# Antibody Variants Against Shewanella DsrF

Charged side chains and exposed backbone groups are well served by water, so a binder that covers them must replace the interactions it displaces. That is the problem at this site on DsrF, an intracellular sulfur oxidation protein from Shewanella, where acidic residues and lysines lie among a few hydrophobic side chains.

Target sequence: MKKICVIFRKSPIGNTSSREGLDFAMLSASFEQEVSIIFTDEAVLHLLPEQQPELVGSKDYLSTFKALSLYDIDTVLVCQNSAVQFGITSKDFNFEAELASEKHIQTLIQQSNEVVVY

Starting antibody Fv: VH: EVQLLESGGGLVQPGGSLRLSCAASGFTFDDYSMSWVRQAPGKGLEWVSSIYYKSGNAYYADSVKGRFTISRDNSKNTLYLQMNSLRAEDTAVYYCARIRHDDYVPSSELDVWGQGTTVTVSS VL: QAVLTQPASLSASPGASASLTCTLRSGIDVDDVPIYWYQQKPGSPPQYLLRYYTDDDKQQGSGVPSRFSGSKDASANAGILLISGLQSEDEADYYCMISRNLRQVFGGGTKLTVL

Predicted complex (target, then binder):
């Protein structure tokens, strides 16, 4: 069993890399890999409810996050510094994720066998 | 004034089913995630299940996955635990607890607990 | 290989201090997670005492006396509940907890006896 860390850095709006990253995370978990997810930089916008339905869709957003919980992905972190930069607090999170310090994120990355950035 | 009151416990045979309820009062139920925590006689606390207030996503201990279902009805301020395929090791006092989250820092304290309801699984 | 390990029992005299430890298993750094503490007296539900993450990020439960405090010993990878000025009513079971994405894990509990 590999420990795989999937880091999202890009906005959910205007690109396909986030969907590719989510597909990779879910596929890896379905093959019984231990998957951790980190949202950092503009990717913290993924946690917001229903901001731009035409690009992601509120139902598509919920379906994607529901699929994550079905795959038992136990570690979903949001960079605290990036959240502050974008004015996002935990009350804004549309699904369960944890604010994390830079140190915590670095520890998770260092403990991972593979790190993939989207 | 904040209160949680569990009900629905009782004696049940192995393989049976039981539905627990937790009635909430004195706070805005819709704004809080909730947990079930159990305690077998003479043993420590064991987390059973949690439900996130916004998405309704549910989380389960490995020991109960596939057998127990957590749910909530916000119109009735009530949390539920449907327990199927009950086993002797499910015998415990079942507590309902409220999860408090801070807006700015990681927090998930179980800040309010009910009195518990007793489930006994025995032939 | 328990996630959280607590000694089964601890005894201390009235007026003294008790230091209750909660050791995290290898692979979880105590500095990365808040530690939550609960008190349970016989016949009663648990009650939330406090959360300790750092000296700047901690929270006392409602009505919990200031003689209860939290800290961490990073070299031991452990959370610590300190109870100073022990009183007879402090005799109880004490549980530590961590939480990750609403998945909670409790320690086995420490029975504190005040003699």

Numbering is sequential along each chain, with binder residues marked heavy or light. Nothing here is measured in a laboratory: the structures are computed, and each effect is judged from the predicted interface. Each mutant is compared with the parent sequence, the best design up to that point.

1. Heavy Y52L, in CDR-H2, is a far poorer predicted binder. Heavy Tyr52 lies against target Phe95 and Glu96 and hydrogen-bonds to the backbone of target Phe93. Leucine has neither the ring nor the hydroxyl, which may explain why the mutant cannot be placed reliably on the target.

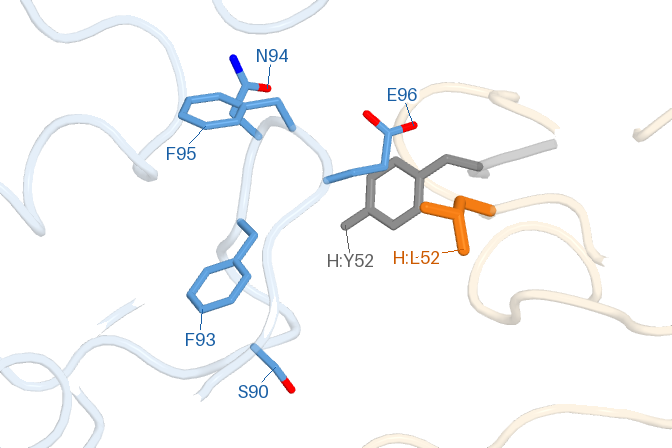
Heavy Y52L near target Phe93, Phe95 and Glu96, with the old side chain gray, the new one orange and target residues blue. These views use one predicted model apiece and draw its polar contacts as dashes; the text follows the consensus of the predictions, so the two can differ.

2. Heavy K54F + heavy D102H + light D32R + light R100H gives a much poorer predicted binder, with no dependable binding geometry. In the parent sequence, heavy Lys54 bonds to the backbone of target Lys91, and light Asp32 forms a salt bridge with target Lys103. Arginine could turn that attraction into repulsion, although no mutation can be blamed individually.

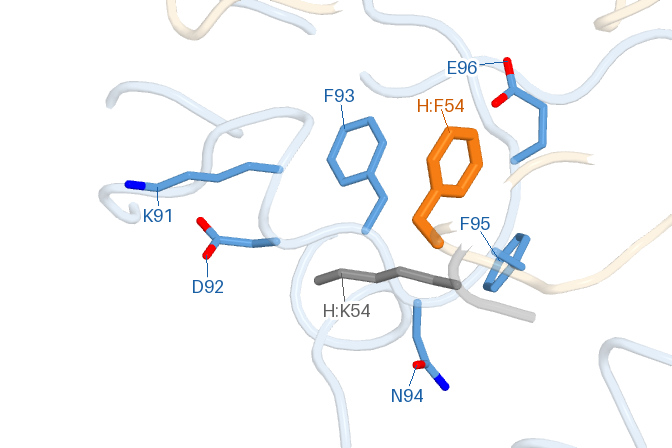
Heavy K54F, overlaid on the parent's pose, beside target Lys91 through Glu96.

3. With heavy S107G, in CDR-H3, the antibody is a better predicted binder. Serine makes no steady contact, whereas the glycine backbone hydrogen-bonds to target Glu98. Neighbouring heavy Pro106 also meets that glutamate, while light Asn101 loses its packing there and light Arg103 its salt bridge to target Asp72. Glycine's flexibility probably lets the loop settle closer. This mutant becomes the parent sequence.

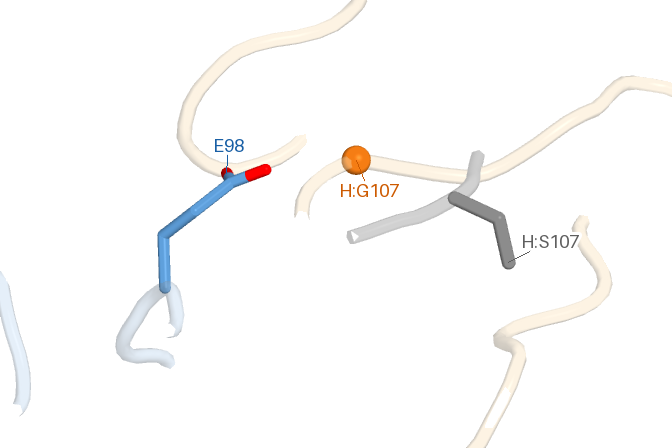
Heavy S107G and target Glu98.

4. Heavy V105S is a better predicted binder and is carried forward. Valine only grazes target Leu99, and serine merely brushes target Gln80 and Leu99. The gains lie elsewhere: heavy Lys54 bonds to the backbone of target Asp92, light Asp31 meets target Lys103, and light Tyr53 bonds to target Ser101. Some packing against target Ser69 and Glu98 is lost, suggesting that the interface resettles.

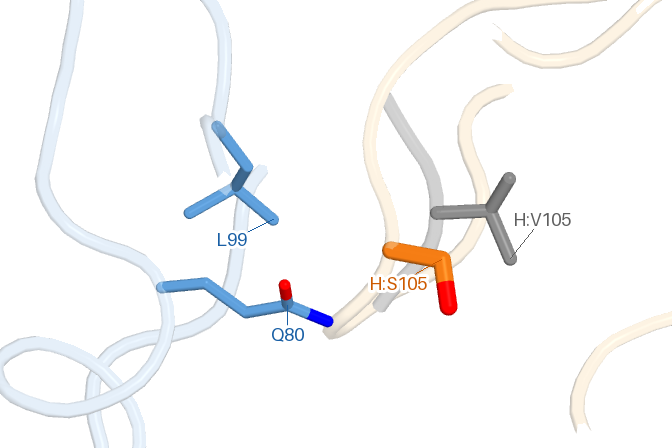
Heavy V105S beside target Gln80 and Leu99.

5. Heavy E109G yields a poorer predicted binder. Neither residue touches the target steadily, yet light Gly27, Asp31 and Asp32 lose contacts with target Gln111, Lys103 and Thr107, respectively. The effect appears indirect, perhaps passing from CDR-H3 to the light chain.

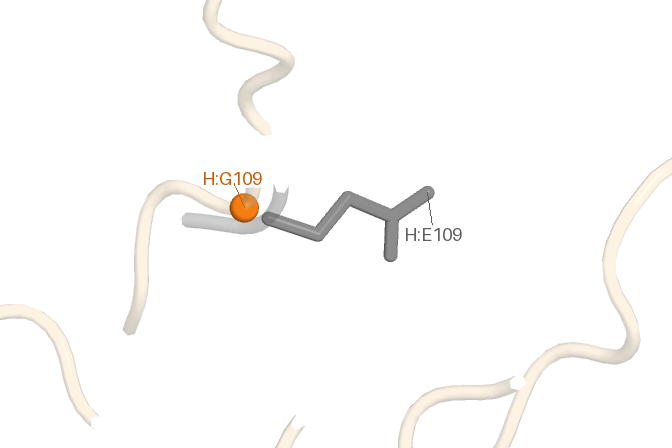
Heavy E109G, with no target residue near enough to draw.

6. Heavy S55T + heavy N57T + heavy E109G + light R100G is a better predicted binder and becomes the parent sequence. Heavy Thr55 rests against target Lys66, although heavy Thr57 gives up asparagine's bond to that residue's backbone. Heavy Lys54 gains contact with target Phe93, and light Asn101 with target Asp74, while neither new glycine makes substantial contact. Credit cannot be divided: heavy E109G, unfavorable alone, may be tolerated here or simply outweighed.

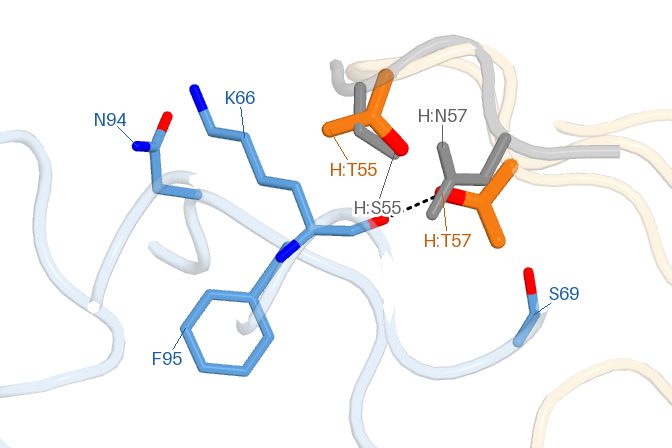
Heavy S55T + heavy N57T near target Lys66, Ser69, Asn94 and Phe95.

7. Heavy Y59H + heavy S105Y + light D29T + light N101L makes a far poorer predicted binder, whose placement is uncertain. In the parent sequence, heavy Tyr59 bonds to target Glu96, light Asp29 pairs with target Lys103, and light Asn101 bonds to target Val76, Glu96 and Glu98. Disturbing these polar interactions together is a plausible cause.

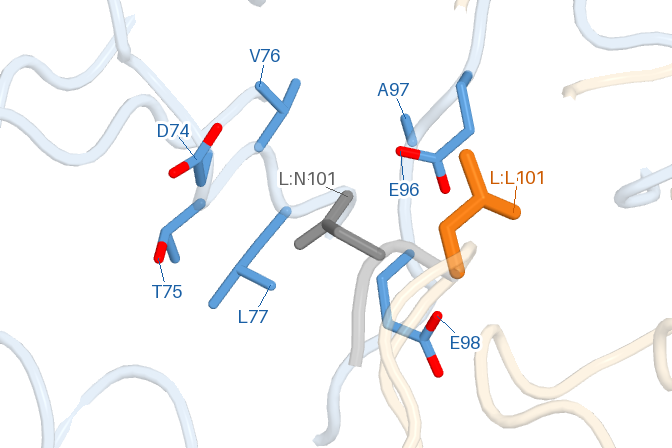
Light N101L, overlaid on the parent's pose, among target Asp74, Val76, Glu96 and Glu98.

8. Light N101D, in CDR-L3, is a much poorer predicted binder. Aspartate still bonds to the backbone of target Val76, but loses the bond to target Glu96 and brings negative charge close to target Glu98. The salt bridge from heavy Lys65 to target Asp72 also disappears. Since the side chain's shape hardly changes, the likely causes are its charge and the loss of the amide's hydrogen-bond donor.

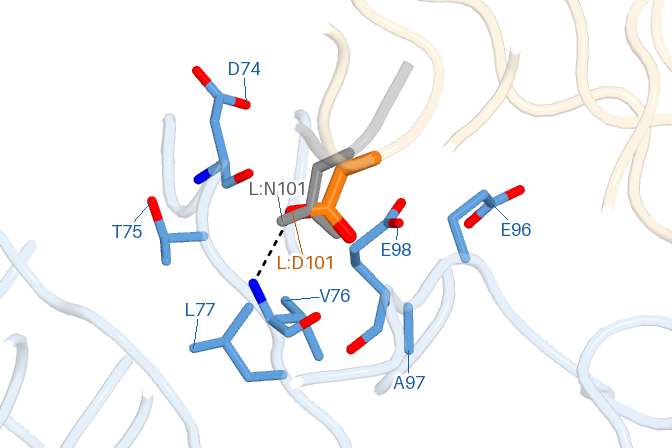
Light N101D among target Asp74, Val76, Glu96 and Glu98.

9. Heavy T55L produces a poorer predicted binder. Threonine sits against target Lys66, whereas leucine only skims target Lys66 and Asn94. Its neighbours gain contacts with target Lys91 and Asn94, so the contacts explain the result only partly; the smaller threonine may simply fit better.

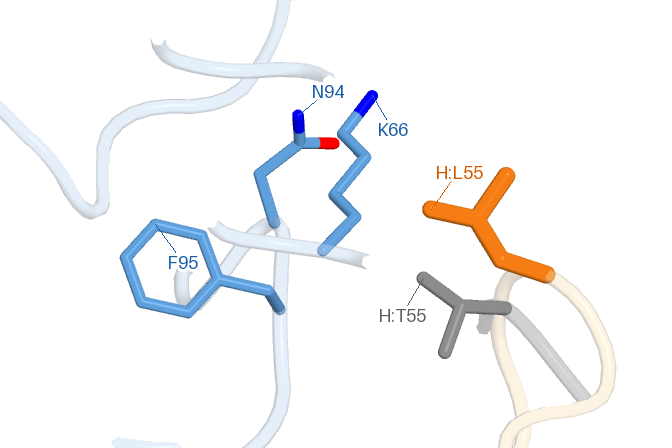
Heavy T55L beside target Lys66, Asn94 and Phe95.

10. With light D32F, in CDR-L1, the antibody is a poorer predicted binder. Phenylalanine lies against target Lys103, His104 and Thr107, but cannot reproduce aspartate's salt bridge to the lysine or hydrogen bond to the threonine. Light Asp29 loses its bridge to the same lysine. Nonpolar contact seems an inadequate substitute for charge pairing here.

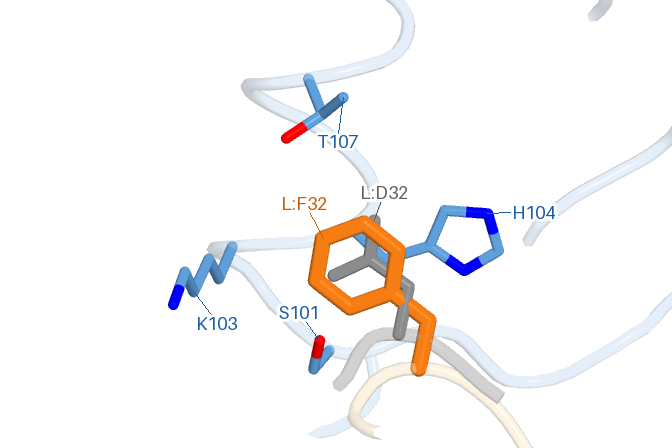
Light D32F near target Ser101, Lys103, His104 and Thr107.

11. Heavy D103T + light D32Y + light N101E + light R103N is a far poorer predicted binder, and no trustworthy complex emerges. The mutations remove side chains that form salt bridges with target Lys91, Lys103 and Asp74, and introduce a carboxylate where light Asn101 faces target Glu96 and Glu98. Any of these changes could contribute.

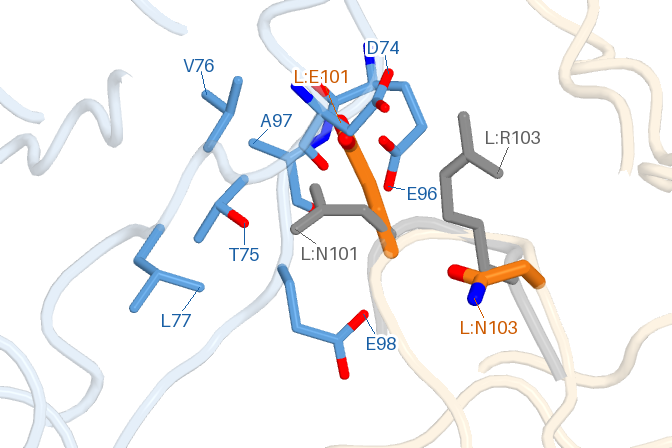
Light N101E + light R103N, overlaid on the parent's pose, near target Asp74, Val76, Glu96 and Glu98.

12. Heavy Y52L + heavy Y59N + heavy P106A + light D32E results in a much poorer predicted binder, with an unresolved binding mode. It replaces the tyrosines covering target Phe95 and Glu96 and the proline against target Leu99, and lengthens an acidic partner of target Lys103. Heavy Y52L is damaging alone in mutant 1, so little can be inferred about the others.

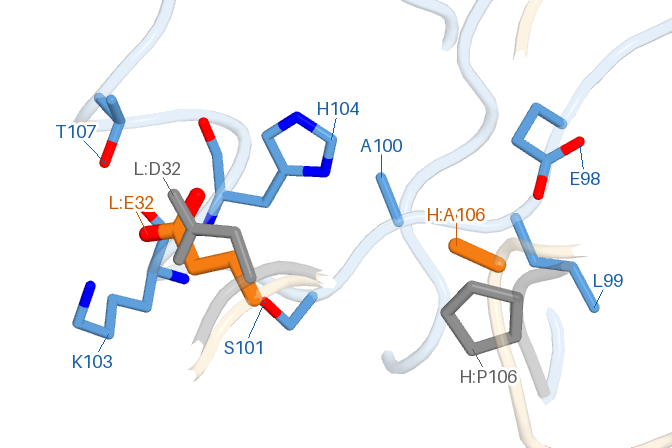
Heavy P106A + light D32E, overlaid on the parent's pose, near target Leu99, Lys103, His104 and Thr107.

13. Heavy H101S is a comparable predicted binder, and the parent sequence is retained. Histidine and serine both make only glancing contact with target Ser90, suggesting that this side chain contributes little. Light Asn101 loses its packing against target Asp74 and Val76 without evident cost.

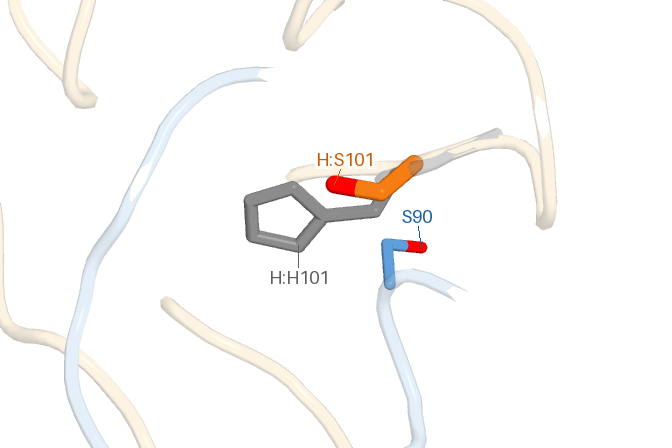
Heavy H101S and target Ser90.

14. Heavy T55E + heavy D103Q + light G100N + light R103H gives a far poorer predicted binder. Heavy Gln103 keeps the backbone bond to target Ser90 but lacks the salt bridge to target Lys91. Light His103 loses the bridge to target Asp74, heavy Glu55 leaves target Lys66, and light Asn100 makes only faint contacts. Heavy Lys65 also parts from target Asp72. The combined loss of charge pairs probably matters.

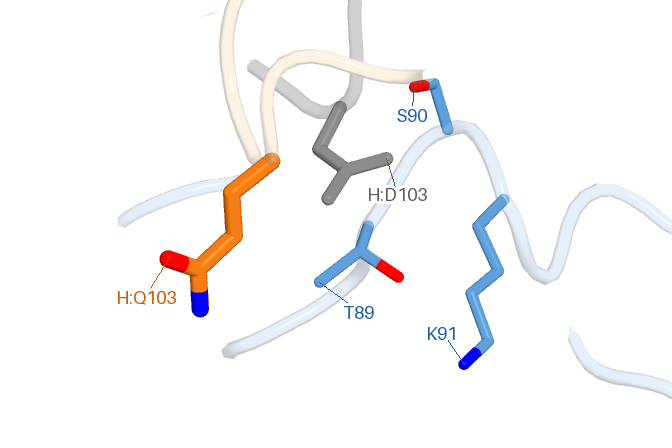
Heavy D103Q beside target Thr89, Ser90 and Lys91.

15. Light N101R is a much poorer predicted binder. Although its surroundings are acidic, arginine forms no salt bridge and instead bonds to the backbones of target Ile73 and Glu96. Asparagine's bond to target Val76 is lost, as is the packing of light Arg103 against target Asp74. Together with mutant 8, this suggests that the position suits a compact, neutral amide.

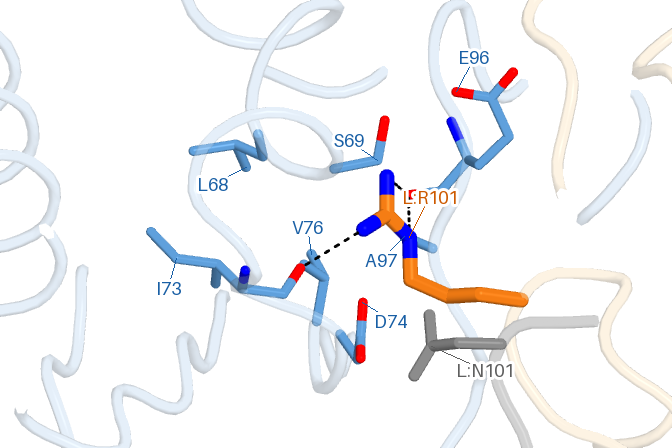
Light N101R among target Ile73, Asp74, Val76 and Glu96.

Mutant 6 ranks highest in the series and is a far better predicted binder than the start, with a confidently modelled interface. It carries heavy S55T + N57T + V105S + S107G + E109G, together with light R100G.

Final sequence: VH: EVQLLESGGGLVQPGGSLRLSCAASGFTFDDYSMSWVRQAPGKGLEWVSSIYYKTGTAYYADSVKGRFTISRDNSKNTLYLQMNSLRAEDTAVYYCARIRHDDYSPGSGLDVWGQGTTVTVSS VL: QAVLTQPASLSASPGASASLTCTLRSGIDVDDVPIYWYQQKPGSPPQYLLRYYTDDDKQQGSGVPSRFSGSKDASANAGILLISGLQSEDEADYYCMISGNLRQVFGGGTKLTVL

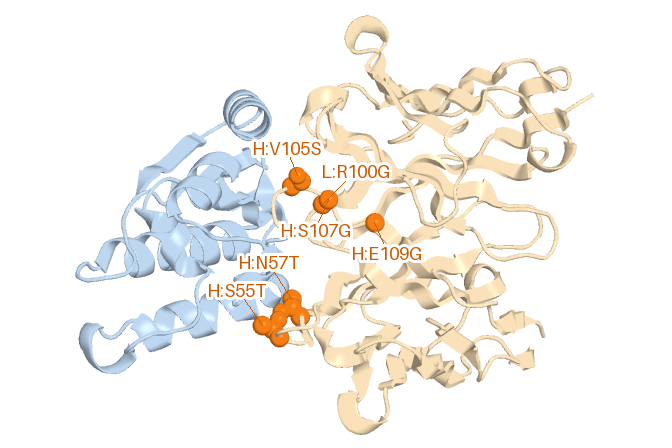
The whole final complex, with the target pale blue, the binder pale orange and side chains that differ from the start as orange spheres.

The predictions favor a binder that answers this target's charges locally. Heavy Asp103 pairs with target Lys91, and light Asp29 and Asp32 with target Lys103, while heavy Lys65 and light Arg103 meet target Asp72 and Asp74. Aromatic heavy Tyr52 and Tyr59 cover the target's Phe95 and Glu96 patch, heavy Lys54 bonds to the adjacent target backbone, and heavy Pro106 rests on target Leu99. Light Asn101 links target Val76, Glu96 and Glu98 through hydrogen bonds. Among these residues, single mutations support heavy Tyr52, light Asp32 and light Asn101; the case for the rest depends on modelled contacts and combined mutations.

Around this core, the predictions favor small residues: glycine at heavy 107, serine at heavy 105, and threonine over leucine at heavy 55. They disfavor leucine at heavy 52, an aromatic ring at light 32, either charge at light 101, and the removal of several salt bridges at once.